An arginine projects from a helix of the target, a Cro/CI family transcription regulator from Herbaspirillum, with a tyrosine one turn away and further positive charges nearby. The binder facing this site is a nanobody of 116 residues. All structures and binding effects here are predictions, and none of these nanobodies has been made or tested.

Target sequence: MSSHSKHRMLDENIAQGGTPIHSEQGMSPCRASLGQRLKSVRLQLGISQRQFAIALGTAPNHIYQIERGRSMPGAKLLRGMRERFGIDINWLLSGDADYVATTLLERELEKLARQFRHANRSARAMLLKTASFTASASL

Starting nanobody: EVKLVESGGGLVQPGGSLRLSCAASGSSVRLVYMGWYRQTPGKQRDLVADISTEGFTFYGDSVKGRFTISRDNTKNTVYLQMNSLKPEDTAVYYCYGETESNIKYWGQGTQVTVSS

Structure prediction before any mutation:
Amino acid sequence: MSSHSKHRMLDENIAQGGTPIHSEQGMSPCRASLGQRLKSVRLQLGISQRQFAIALGTAPNHIYQIERGRSMPGAKLLRGMRERFGIDINWLLSGDADYVATTLLERELEKLARQFRHANRSARAMLLKTASFTASASL
Amino acid sequence: EVKLVESGGGLVQPGGSLRLSCAASGSSVRLVYMGWYRQTPGKQRDLVADISTEGFTFYGDSVKGRFTISRDNTKNTVYLQMNSLKPEDTAVYYCYGETESNIKYWGQGTQVTVSS
Repeated sequence: MSSHSKHRMLDENIAQGGTPIHSEQGMSPCRASLGQRLKSVRLQLGISQRQFAIALGTAPNHIYQIERGRSMPGAKLLRGMRERFGIDINWLLSGDADYVATTLLERELEKLARQFRHANRSARAMLLKTASFTASASL
Repeated sequence: EVKLVESGGGLVQPGGSLRLSCAASGSSVRLVYMGWYRQTPGKQRDLVADISTEGFTFYGDSVKGRFTISRDNTKNTVYLQMNSLKPEDTAVYYCYGETESNIKYWGQGTQVTVSS
């Protein structure tokens, strides 16, 4: 099933543009990509650069410069992004689609483990039987 | 289609001033970022300054304190006031504009020459 809804949103941002320009030059791809990801998250949160800056204790122009790939956020600012807004800092820094998918898998595994620990003996047996059944289809 | 038309380039003595203008026309496309890059032969374009519709700005280190970027959102026009010009400011200056979706448009460039 779909584990790529975030990737579809990124595709929409790129695919809906006007005439592309080839002579684009700028900051390193890593920094520019971080800024674009941060802007995307902020827009999904529905807040302005000014509101975002106030919540993080920084200047609005600093948020602008980060989103434009002109500056990198420091450790204090990154911590604030995670603590105040729940932003996945590893994804923000790396941008790796496989990393995001891996993070979602880890969350699902943690949820499953918590449910298993709370389940009684017969429910645990059913969970293990279901897992064995689905996995044995490959053998 | 979006067209960016620069004006205001030319020849000026060191210590002099120039004001560049760039008007965007021909489209309902909103340019949320506008700015200026410059290029000398054999080098990549360097960011000079950019500005958002909200007036947030960035300046390259070599021009900070000497150049001022501004925009008129009703005219879709960006301006670059260049003061205290130096020979190293000699370059082709390109206007650019960028949509919310990060689609970029470039002007044709205007020559600025600072000759001692």

Numbering is sequential along each chain, with no antibody scheme. At the start, the target's helical arginine, Arg68, forms salt bridges with the binder's Asp50 and Glu98, while the target's Tyr64 lies against the binder's Tyr33, Ser52 and Phe56. Each round makes replacements in the reference, the best nanobody so far, and is judged against it.

Round 1 makes p.Glu98Tyr, and the modelled interface deteriorates sharply. This CDR3 glutamate pairs with the target's Arg68, and with tyrosine there the nanobody has no reliable placement. The likely cause is that a bulky neutral ring cannot supply the countercharge.

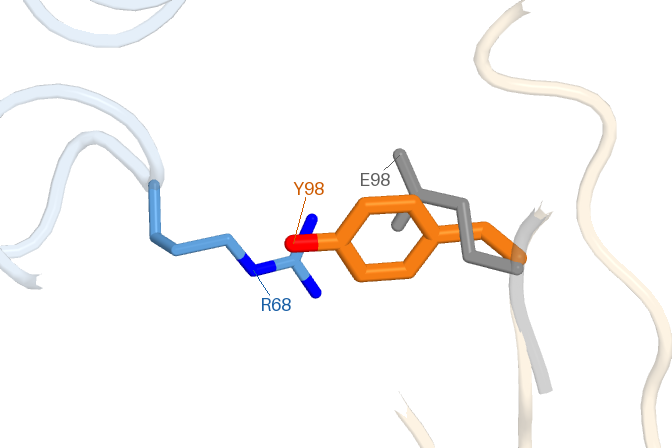
The p.Glu98Tyr replacement beside target Arg68, with the old side chain gray, the new one orange and target residues blue. In every panel, a dashed line is a polar contact in that particular model; the text counts only contacts that most of the models share.

Round 2 combines p.Tyr33Leu and p.Tyr105Leu, and the modelled interface deteriorates greatly. In CDR1, Tyr33 hydrogen-bonds to the target's Lys39 and rests against Tyr64 and Arg68, whereas Tyr105 in CDR3 only grazes the target's Gly18. The variant's position is uncertain. Losing a polar group at 33 is the likelier cause, though neither replacement is tested alone.

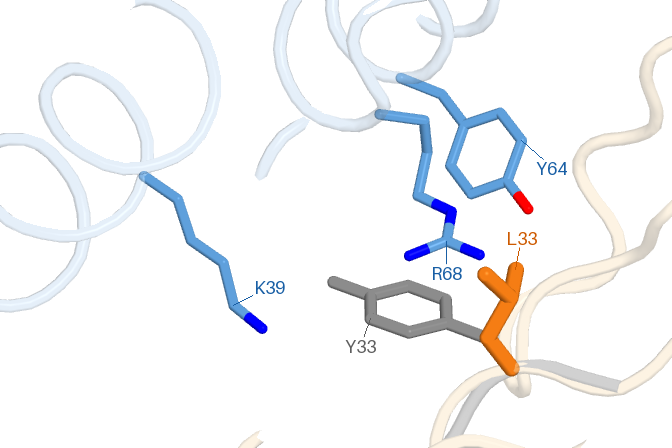
The p.Tyr33Leu replacement near target Lys39, Tyr64 and Arg68.

With p.Lys104Met in round 3, the modelled interface deteriorates. This CDR3 lysine has no consistent contact with the target, yet the methionine variant cannot be placed with confidence. The contacts do not explain this result.

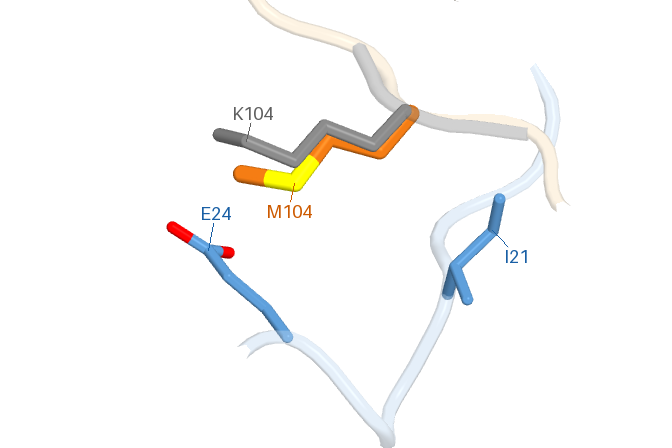
The p.Lys104Met replacement with target Ile21 and Glu24.

Round 4 brings p.Phe58Gln, p.Tyr96Leu and p.Glu98Asp, and the modelled interface improves. In CDR2, Phe58 lies against the target's Gln65 and Arg70, while its successor Gln58 meets Tyr64 and Arg70. In CDR3, Leu96 gives up the tyrosine's hydrogen bond to the target's Arg68 and only brushes it. The shorter Asp98 keeps the salt bridge to Arg68 and adds one to Lys39.

The nanobody also shifts. Its Tyr33 now leans on the target's Lys39 and hydrogen-bonds to Gln49 and Glu67 instead, and its Leu47 leaves the target's Arg70. Better charge pairing may contribute, but the credit cannot be divided. All three replacements enter the reference.

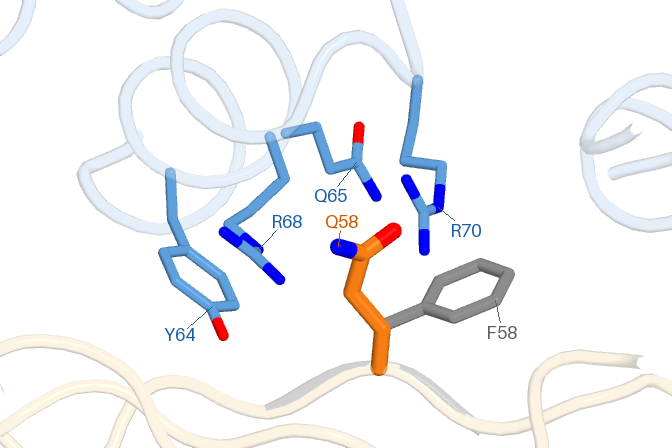
The p.Phe58Gln replacement among target Tyr64, Gln65, Arg68 and Arg70.

In round 5, p.Ser52Asn makes the modelled interface deteriorate severely. This CDR2 serine hydrogen-bonds to the target's Gln49 and nestles against Tyr64. Asparagine is also polar, but no dependable binding position emerges, suggesting that the spot needs serine's particular size and hydroxyl geometry.

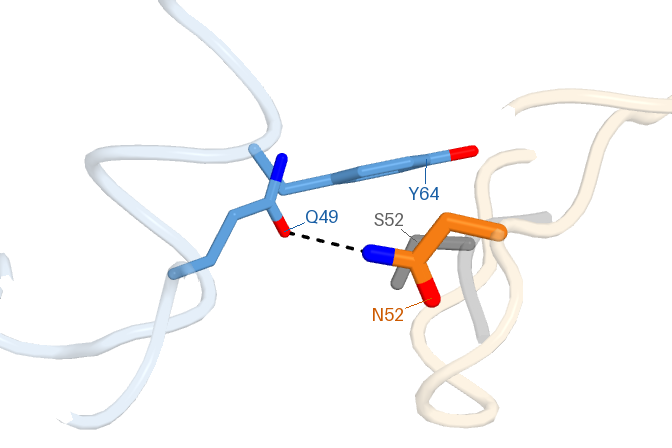
The p.Ser52Asn replacement beside target Gln49 and Tyr64.

Round 6 tries p.Glu100Tyr, and the modelled interface deteriorates sharply. Glu100 in CDR3 touches the target's Leu43, a contact that a ring might seem to suit, yet the variant fails to settle. Perhaps tyrosine is too bulky, or the negative charge helps near this basic surface even without a salt bridge.

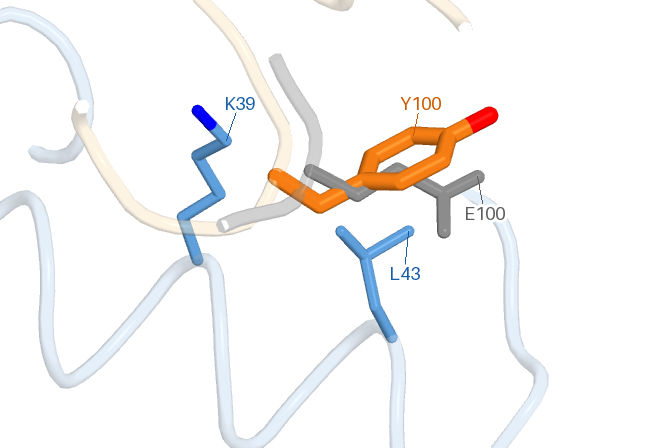
The p.Glu100Tyr replacement near target Lys39 and Leu43.

Round 7 groups p.Glu54Gly, p.Thr99Ile and p.Glu100Tyr, and the modelled interface deteriorates heavily. Glu54 in CDR2 lies along the target's Ser48 and Gln49 and hydrogen-bonds to the backbone of Gln49 and Arg50. The backbone of the binder's Thr99 bonds to the target's Lys39. The variant has no reliable placement, but tyrosine at 100 does that by itself, so we learn little about the other two replacements.

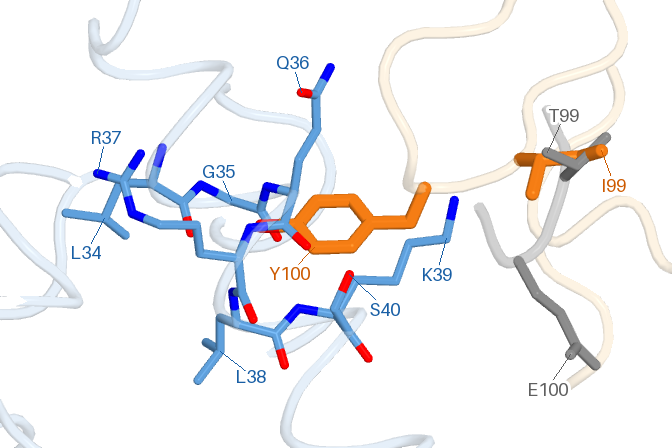
The p.Glu100Tyr and p.Thr99Ile replacements beside the target stretch from Leu34 to Ser40.

Round 8 introduces p.Tyr33Pro, p.Phe56Trp and p.Tyr59Phe, with a large deterioration of the modelled interface. Proline removes the binder's hydrogen-bonding side chain at 33 and constrains the backbone. Tryptophan may crowd the patch that Phe56 covers, formed by the target's Gln49, Arg50, Pro60, Asn61 and Tyr64. The binder's Tyr59 has no regular contact to lose. The complex becomes ill-defined, and no single cause can be assigned.

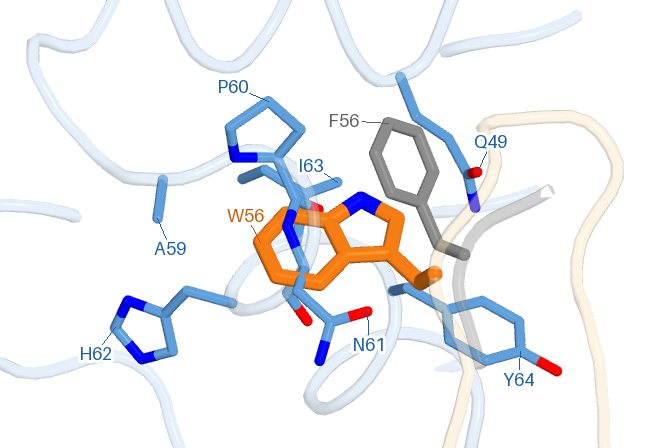
The p.Phe56Trp replacement near target Gln49, Pro60, Asn61 and Tyr64.

Under p.Tyr33Pro, p.Asp50Leu and p.Glu54Ser in round 9, the modelled interface deteriorates greatly. Besides repeating the proline, this set removes two CDR2 acids: Asp50, which hydrogen-bonds to the target's Tyr64 and pairs with Arg68, and Glu54, which holds the target's backbone. No trustworthy arrangement is found, plausibly because so much polar chemistry goes at once.

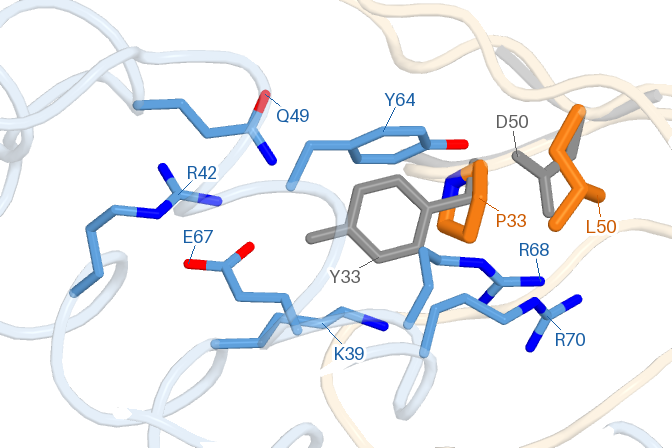
The p.Tyr33Pro and p.Asp50Leu replacements near target Lys39, Tyr64, Arg68 and Arg70.

Round 10 pairs p.Tyr33Asp with p.Phe56Leu, and the modelled interface improves. Asp33 trades the tyrosine's hydrogen bonds to the target's Gln49 and Glu67 for salt bridges to Lys39 and Arg68. Leu56 keeps the phenylalanine's contacts except the one with the target's Asn61. As the nanobody shifts, its Leu47 returns to the target's Arg70, its Ser52 backbone bonds to Tyr64, and its Asp98 loses the bridge to Lys39.

Both replacements join the reference, and their effects cannot be separated. Still, the ring at 33 is dispensable here: leucine and proline, unlike aspartate, may have lacked a polar group for this charged site.

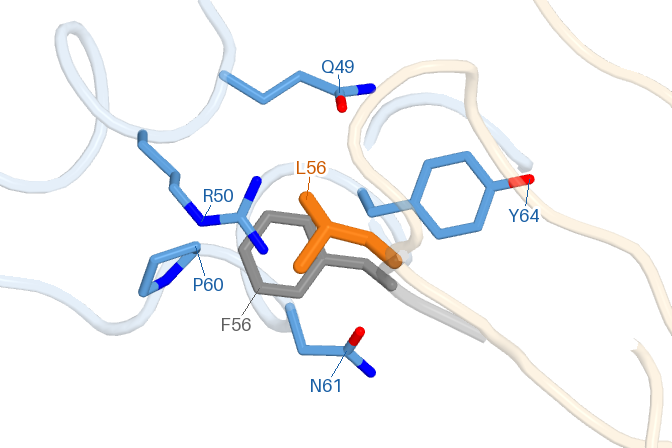
The p.Phe56Leu replacement against target Gln49, Arg50, Pro60, Asn61 and Tyr64.

After p.Ile51Tyr in round 11, the modelled interface deteriorates drastically. This CDR2 residue bonds to the target's Tyr64 through its backbone, which tyrosine could also do, yet the nanobody's position becomes uncertain. Isoleucine here usually points into the nanobody's core, so a larger ring may distort the strand.

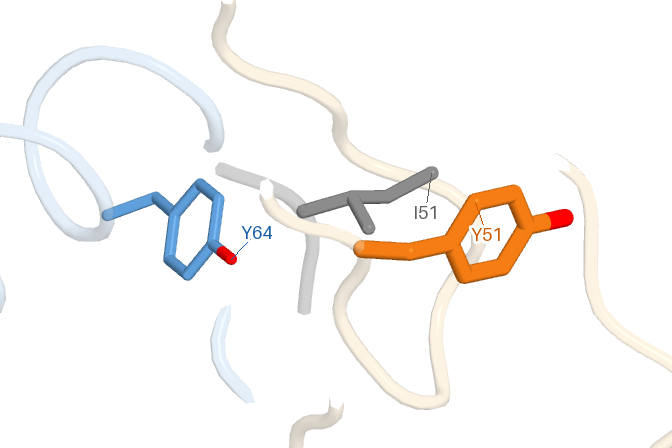
The p.Ile51Tyr replacement near target Tyr64.

Round 12 makes p.Leu56Asp and p.Glu100Arg, and the modelled interface deteriorates sharply. Aspartate puts a charge where leucine covers the target's Pro60 and Tyr64, while arginine reverses the charge of the residue touching the target's Leu43, on a largely basic face. Either could explain why the variant finds no settled position.

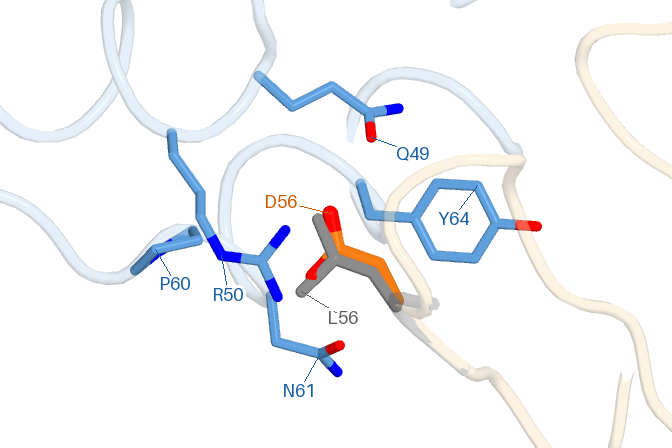
The p.Leu56Asp replacement near target Gln49, Arg50, Pro60, Asn61 and Tyr64.

Round 13 joins p.Ser52Gly with p.Asn102Arg, and the modelled interface deteriorates severely. Glycine lacks the hydroxyl that Ser52 offers the target's Gln49. Asn102 in CDR3 touches the target's Met27 and Gln36 and hydrogen-bonds to Lys39, Ser40 and the Gln36 backbone, a network that a long cation probably cannot reproduce. The variant cannot be reliably placed, and either replacement may be responsible.

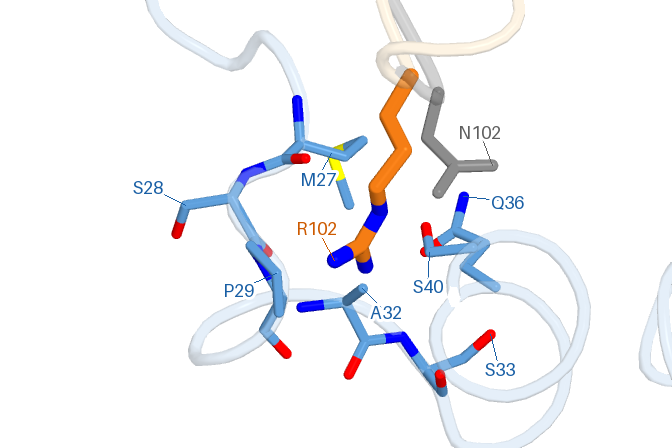
The p.Asn102Arg replacement near target Met27, Gln36 and Ser40.

With p.Asp98Ser, p.Thr99Ser and p.Tyr105Leu in round 14, the modelled interface deteriorates greatly. Ser98 cannot form the aspartate's salt bridge to the target's Arg68. The binder's Thr99 reaches the target's Lys39 through its backbone, and its Tyr105 has no lasting contact. The resulting complex is poorly defined. The lost charge is the natural suspect, as in round 1, though it is not isolated here.

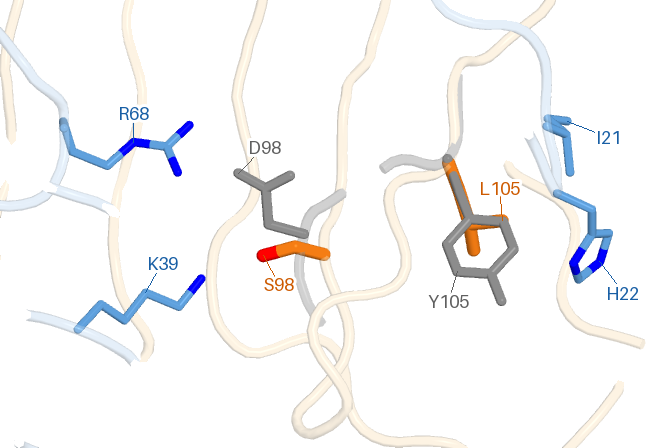
The p.Tyr105Leu and p.Asp98Ser replacements with target Ile21, His22, Lys39 and Arg68.

Round 15 makes p.Asp50Glu, and the modelled interface improves. In the reference, Asp50 pairs with the target's Arg68 and hydrogen-bonds to Tyr64. Glutamate gives up that hydrogen bond, stays against both residues and bridges Arg70 as well as Arg68, probably thanks to its extra methylene. The nanobody shifts: its Asp33 now bonds to the target's Tyr64, its framework Tyr37 bonds to Arg70, its Asp98 regains Lys39, and its Gln58 leaves Arg68. This variant becomes the reference.

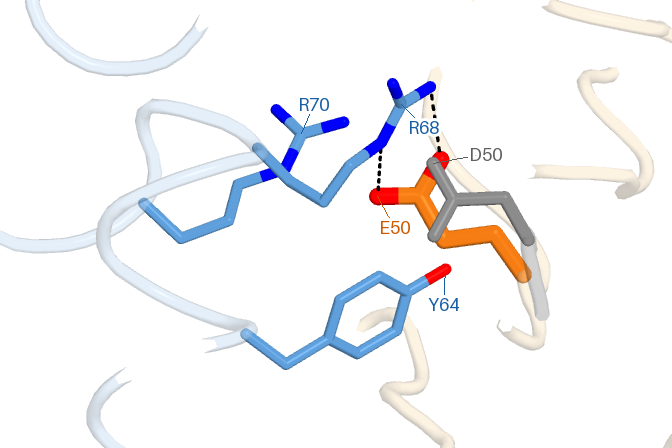
The p.Asp50Glu replacement beside target Tyr64, Arg68 and Arg70.

In round 16, p.Asn102Glu makes the modelled interface deteriorate sharply. Glutamate still touches the target's Gln36 but loses the asparagine's hydrogen bonds to Lys39, Ser40 and the Gln36 backbone. The nanobody moves, and its Asp98 and Thr99 both lose their bonds to the target's Lys39. The site seems to need a compact amide that can both donate and accept hydrogen bonds.

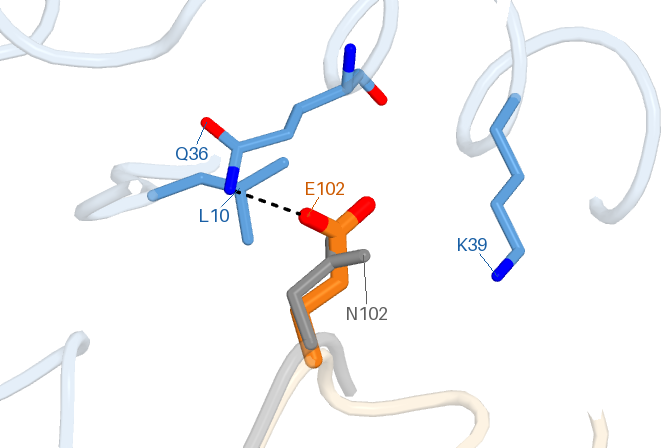
The p.Asn102Glu replacement with target Leu10, Gln36 and Lys39.

The best design overall comes from round 15 and carries p.Tyr33Asp, p.Asp50Glu, p.Phe56Leu, p.Phe58Gln, p.Tyr96Leu and p.Glu98Asp. Its modelled interface improves greatly on the start, although confidence in that interface is only moderate.

Final nanobody: EVKLVESGGGLVQPGGSLRLSCAASGSSVRLVDMGWYRQTPGKQRDLVAEISTEGLTQYGDSVKGRFTISRDNTKNTVYLQMNSLKPEDTAVYYCLGDTESNIKYWGQGTQVTVSS

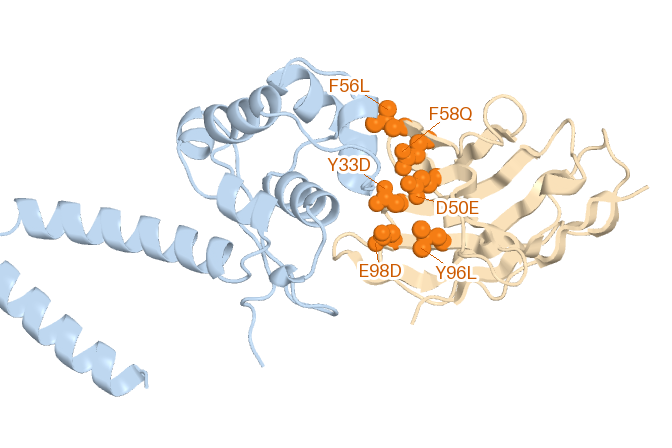
The whole final complex, with the target pale blue, the binder pale orange and side chains that differ from the start as orange spheres.

For this target, the predictions favor well-placed acids around its Lys39, Arg68 and Arg70: aspartates at binder positions 33 and 98, and the longer glutamate at 50. Around the target's Gln49, Arg50, Pro60 and Tyr64, they favor a small hydroxyl at binder position 52 and a moderately sized hydrophobic side chain at 56, with Glu54 holding the target's backbone. The binder's Asn102 supplies a neutral amide for the target's Gln36, Lys39 and Ser40. Gln58 and Leu96 belong to the favored nanobody, though their individual value is unknown.

The predictions argue against tyrosine at binder positions 51, 98 and 100, against stripping charge from the acidic cluster, and against methionine in place of Lys104, even though that lysine ends up near the like charge of the target's Arg68. They also disfavor an acid at 102, so negative charge is expected to help where it meets a basic partner without displacing a hydrogen-bond network.